Researcher: The surface this antibody Fv covers is a patch of strands and loops on a PH domain-containing protein from Trichoplax.

The target sequence is: MEESGNSHKEGWLYKRHSNFVAHKWKKLWFRLKDTKLYYGESEQDLIKSLELEGCELAESSIDKKEFCFCIKPHKSKRIYYIHACNRDDQNEWMQAICFAKATGNTTDQSQACIIQ

The starting design is: VH: EVQLVESGPALVKPTQTLTLTCSFSGFSLEDYGVAVSWIRQPPGKALEWLALIFHEDGKTYITYSSSLKTRLTISKDTSKSQVVLTMTNMDPVDTATYYCARDRHNEETDSSWADLWGRGTLVTVSS VL: QPVLTQPPSASGTPGQRVTISCSGSSSNIGSGTVSWYQQVPGTAPKLLIYGNNNRPSGVPDRFSGSKSATSASLAISGLQSEDEADYYCAALDDSGTVSNVFGGGTKLTVL

How do the two fit together?

Modeller: The structures here are computed, and every effect on binding is judged from them, not measured. Numbering runs sequentially along each chain. Binder residues carry a VH or VL label, and unlabelled ones are the target's. The Fv covers the stretch from Arg16 to His23, with several VH side chains gathered around the loop residue Phe20. Acidic VH residues also reach Lys48 and Arg78.

Researcher: The first round combines VH D103N and VH H105Y in CDR-H3. I need a binder at least as good as the starting design. Does this variant clear that bar?

Modeller: No, it is predicted to fall short. VH Asp103 rests against Phe20, while VH His105 hydrogen-bonds to Ser18 and the backbone of Ser18 and Asn19, and lies against all three residues. The variant has no reliable pose. A larger tyrosine may not reproduce those bonds, but the two mutations cannot be judged separately.

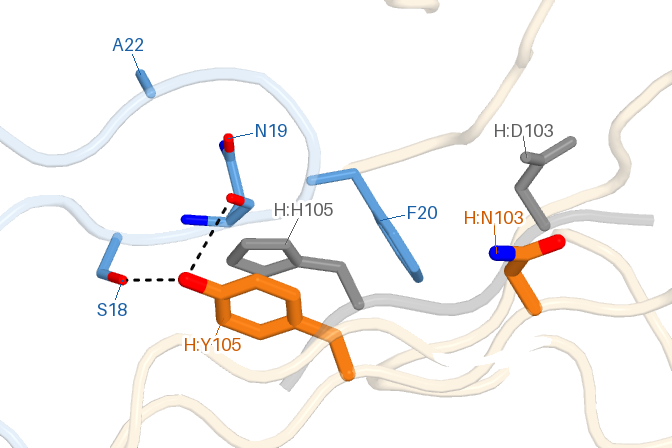
VH H105Y and VH D103N beside Ser18, Asn19 and Phe20, with old side chains gray, new ones orange and target residues blue. Throughout, dashed lines are the polar contacts of just the one model drawn; some don't hold up in repeat predictions, and the text doesn't count them.

Researcher: Does VH D110N, also in CDR-H3, leave affinity intact?

Modeller: No, predicted affinity drops sharply. VH Asp110 hydrogen-bonds to Ser18 and His23, and with asparagine the complex becomes uncertain. The shape is nearly the same, so the charge, or having two acceptor oxygens, probably matters.

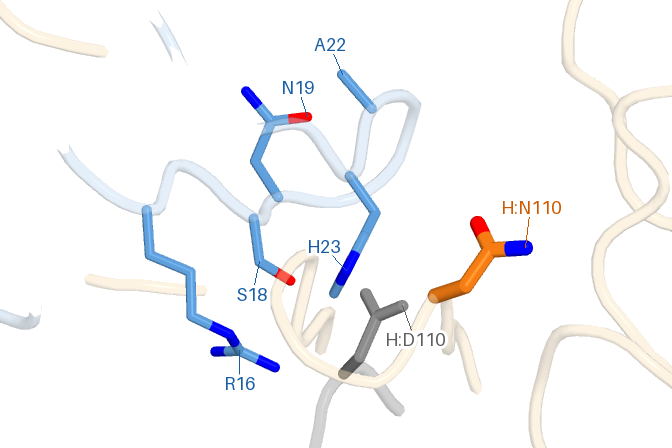
VH D110N laid onto the earlier pose, near Ser18 and His23.

Researcher: Is the joint effect of VH F54Y in CDR-H2 and VH R104G in CDR-H3 positive, negative or null?

Modeller: Strongly negative in the prediction, with no dependable placement of the Fv. VH Phe54 lies against Asn19, Phe20 and Val21, whereas VH Arg104 only grazes Phe20. The added hydroxyl might crowd the target's loop, or glycine might loosen CDR-H3.

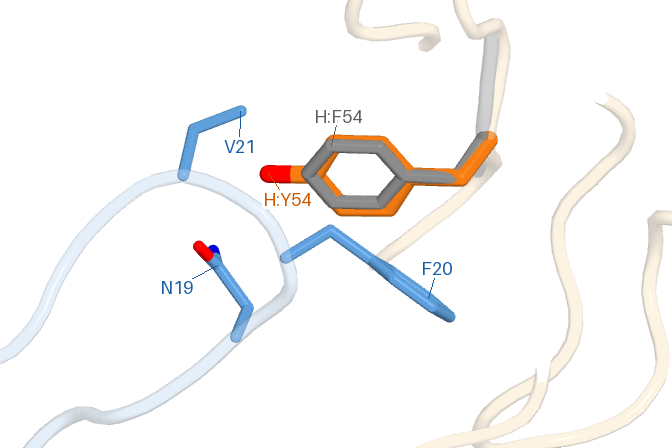
VH F54Y laid onto the earlier pose, beside Asn19, Phe20 and Val21.

Researcher: Explain whether VH A35Y, in CDR-H1, gains or loses affinity.

Modeller: It is predicted to lose a great deal. The methyl group of VH Ala35 sits against Phe20, and the tyrosine variant finds no convincing pose. A ring here probably takes space that Phe20 needs.

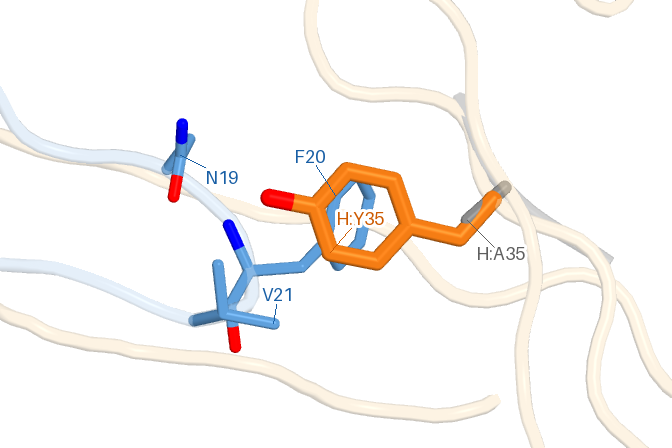
VH A35Y laid onto the earlier pose, near Asn19, Phe20 and Val21.

Researcher: Would you keep VH D57G, in CDR-H2, or drop it?

Modeller: Drop it; predicted binding suffers. VH Asp57 forms a salt bridge with Lys48. Glycine has no side chain to offer the lysine, which may be why the variant's position is uncertain.

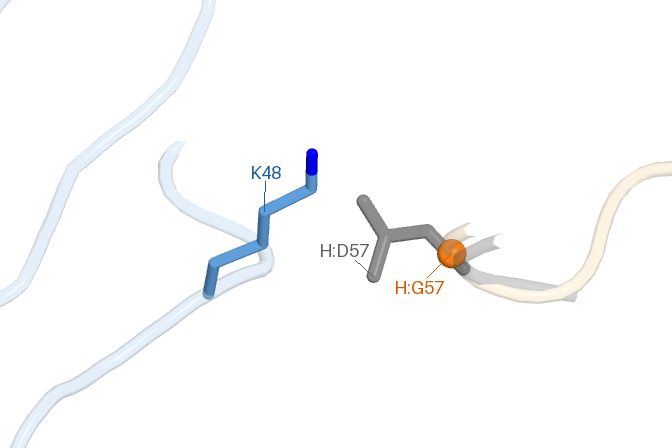
VH D57G laid onto the earlier pose, beside Lys48.

Researcher: Does pairing VH F54Q with VH D57L enhance affinity over the best design so far?

Modeller: No, modelled affinity is greatly diminished, and no trustworthy pose emerges. A polar amide replaces the ring against Asn19, Phe20 and Val21, and a hydrocarbon replaces the charged partner of Lys48. Either could be responsible.

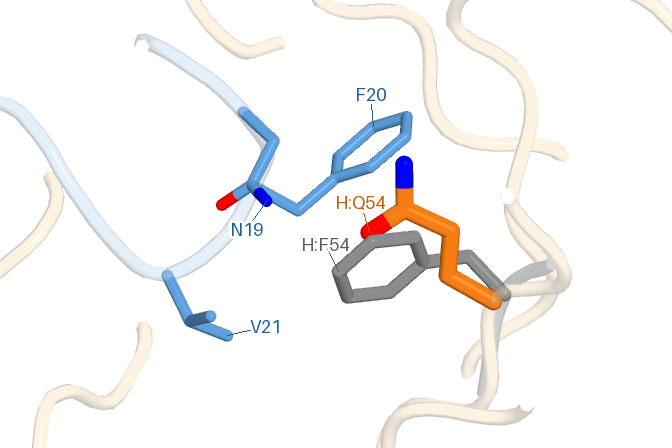
VH F54Q laid onto the earlier pose, beside Asn19, Phe20 and Val21.

Researcher: Does VH D103M at least match the best design so far?

Modeller: No, it is predicted to fall far short. Methionine might seem a more natural neighbour for Phe20 than VH Asp103, yet the complex cannot be placed with confidence. The contacts do not explain why.

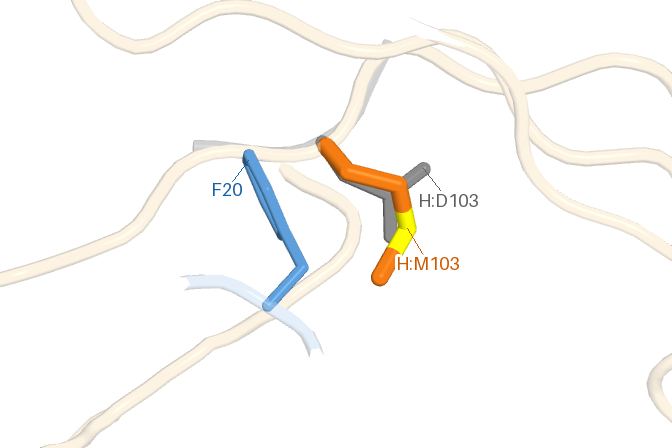
VH D103M laid onto the earlier pose, next to Phe20.

Researcher: Does affinity stay intact with VH L52F, in CDR-H2?

Modeller: No, computed affinity falls steeply. VH Leu52 is another side chain lining the space around Phe20, and with phenylalanine the pose is unreliable. Aromatic rings can pair well, but there may be too little room here.

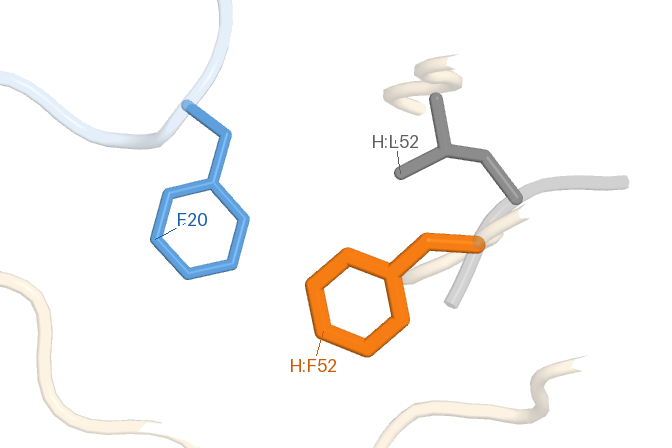
VH L52F next to Phe20.

Researcher: Is the effect of VH D57A positive, negative or null?

Modeller: Negative, by a wide predicted margin, again without a settled pose. Alanine cannot form the salt bridge that VH Asp57 makes with Lys48. Together with the glycine result, that suggests the acid matters, though it does not explain why alanine fares worse.

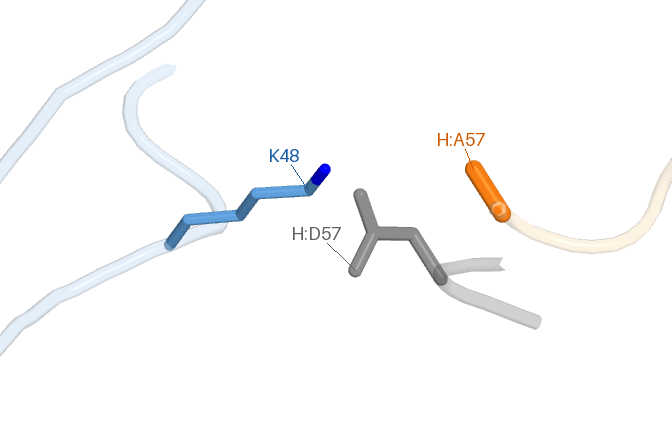
VH D57A beside Lys48.

Researcher: Do VH R104I and VL L92R, in CDR-L3, together gain or lose affinity?

Modeller: They gain predicted affinity, and both carry forward in the best design so far. VH Ile104 only brushes Phe20, as the arginine did. VL Leu92 also hardly reached Phe20, but VL Arg92, a long hydrogen-bond donor, bonds to the backbone of Asn19. VH Glu108 gains a backbone hydrogen bond to Arg16 too. The new bonds are a plausible cause, although neither mutation is tested alone.

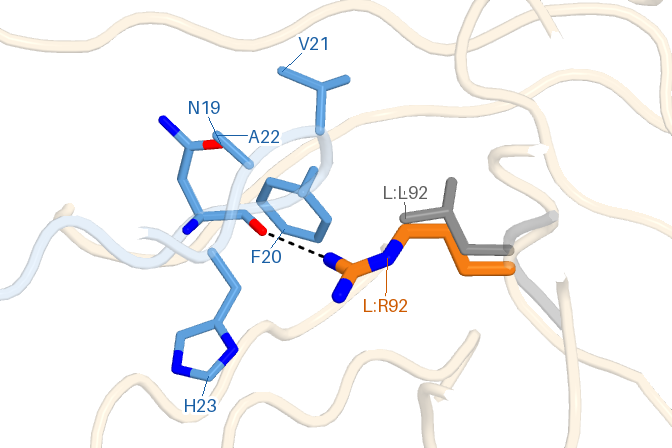
VL L92R beside the target stretch from Asn19 to His23.

Researcher: Would you keep or drop VH E56H, in CDR-H2?

Modeller: Drop it; binding is expected to suffer badly. VH Glu56 hydrogen-bonds to His17 and Asn19, and the histidine variant has no well-defined pose. A shorter, mostly neutral ring probably cannot serve both partners as the carboxylate does.

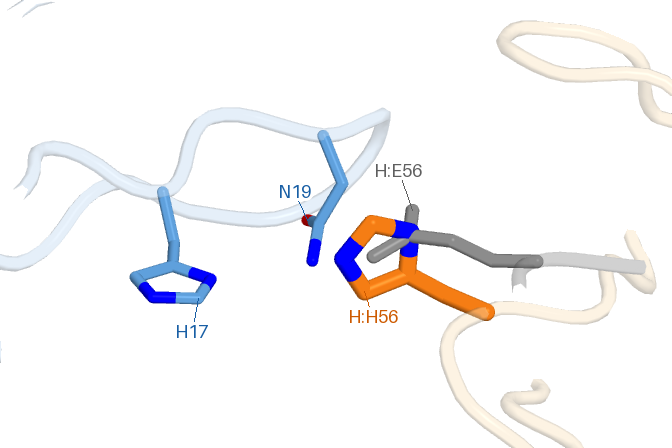
VH E56H near His17 and Asn19.

Researcher: Does VH L52V show enhanced affinity?

Modeller: No, predicted affinity is comparable, so leucine stays. Unlike VH Leu52, valine makes no consistent contact with the target, and the framework residue VH Thr63 loses its contact with Val21. Those contacts seem dispensable. Set beside phenylalanine, this suggests the position accepts shrinking more readily than enlargement.

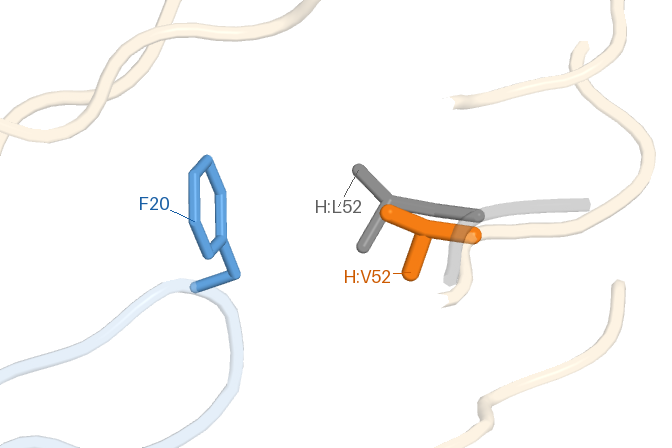
VH L52V next to Phe20.

Researcher: Is VH F54S at least as good as the best design so far?

Modeller: No, it falls well short in the prediction. Serine still touches Phe20 but gives up the ring's contacts with Asn19 and Val21. VH Glu56 no longer lies against Asn19, and hydrogen bonds go missing between VH His105 and the Asn19 backbone and between the VH Glu108 backbone and Arg16. VH Tyr61 picks up Val21, apparently without compensating. The ring seems to support the neighbouring contacts as well as its own.

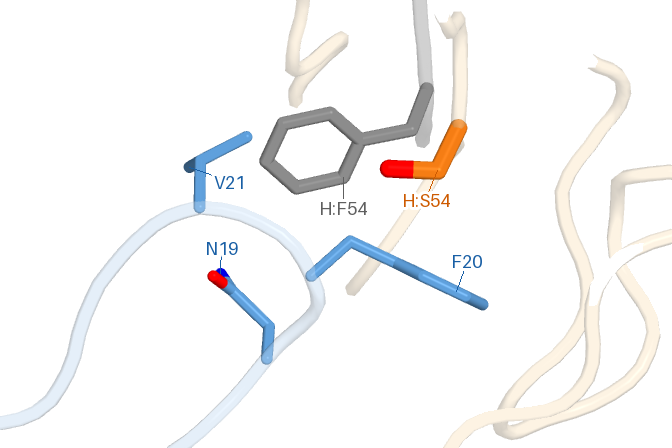
VH F54S beside Asn19, Phe20 and Val21.

Researcher: Does VH G33L, in CDR-H1, leave affinity intact?

Modeller: Predicted affinity actually increases, so this becomes the best design so far. VH Gly33 scarcely touches Phe20, whereas leucine reaches Asn19 and settles against it, perhaps filling unused space. The gain comes even though VH Glu56 stops resting on Asn19 and VH His105 loses its bond to the Ser18 backbone.

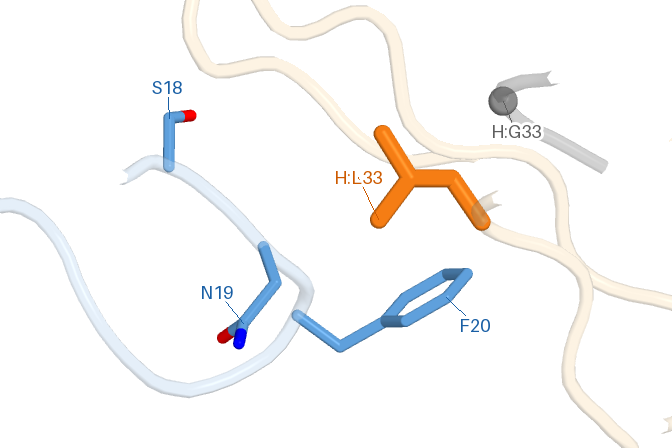
VH G33L near Ser18, Asn19 and Phe20.

Researcher: Is VH D103L positive, negative or null for affinity?

Modeller: Positive in the prediction, and it is kept. Leucine lies against Phe20 as aspartate did, but without placing a charge by the ring. VH Glu56 and VH Asp57 gain salt bridges to Arg78, and VH His105 regains its bond to the Ser18 backbone. Meanwhile, VH Tyr32 loses a hydrogen bond to Arg78, VH Leu33 leaves Asn19, and VH Glu107 no longer rests on Ser18. Being nonpolar is probably not the whole explanation, given the methionine result. Leucine's branched shape may fit better, or the mutations adopted since may have changed its surroundings.

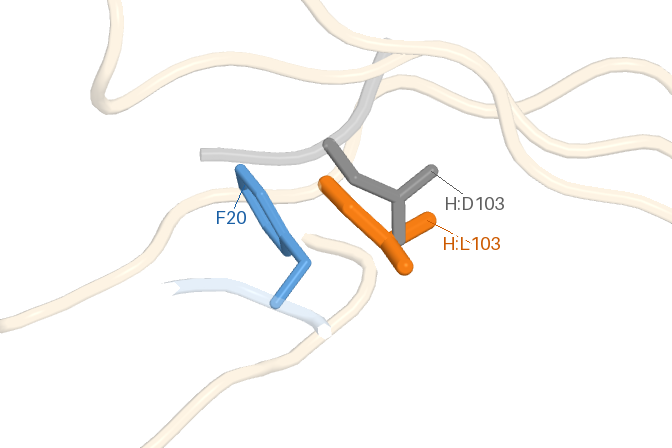
VH D103L next to Phe20.

Researcher: Which design is best overall?

Modeller: The one carrying VH G33L, VH D103L, VH R104I and VL L92R. It is predicted to bind far better than the start, with a confidently modelled interface.

Its sequence is: VH: EVQLVESGPALVKPTQTLTLTCSFSGFSLEDYLVAVSWIRQPPGKALEWLALIFHEDGKTYITYSSSLKTRLTISKDTSKSQVVLTMTNMDPVDTATYYCARLIHNEETDSSWADLWGRGTLVTVSS VL: QPVLTQPPSASGTPGQRVTISCSGSSSNIGSGTVSWYQQVPGTAPKLLIYGNNNRPSGVPDRFSGSKSATSASLAISGLQSEDEADYYCAARDDSGTVSNVFGGGTKLTVL

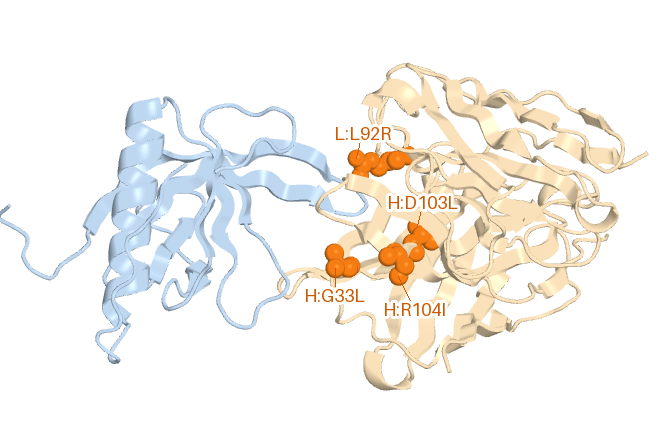
The whole final complex, with the target pale blue, the binder pale orange and side chains that differ from the start as orange spheres.

Researcher: What does this target want from a binder?

Modeller: The predictions favor a close, largely nonpolar fit around Phe20: a small residue at VH 35, leucine or valine at VH 52, phenylalanine at VH 54 and leucine at VH 103. Leucine at VH 33 is also favored, although its contact with Asn19 does not persist.

Around that centre they favor polar partners. VH Glu56 serves His17, Asn19 and Arg78, VH Asp57 pairs with Lys48 and Arg78, and VH Asp110 bonds to Ser18 and His23. VH His105 and VL Arg92 bond to the target's backbone, though neither is tested alone, and the latter comes with VH Ile104.

They disfavor aromatic bulk at VH 35 or 52, a small polar residue at VH 54, methionine at VH 103, and removing the acid at VH 56, 57 or 110.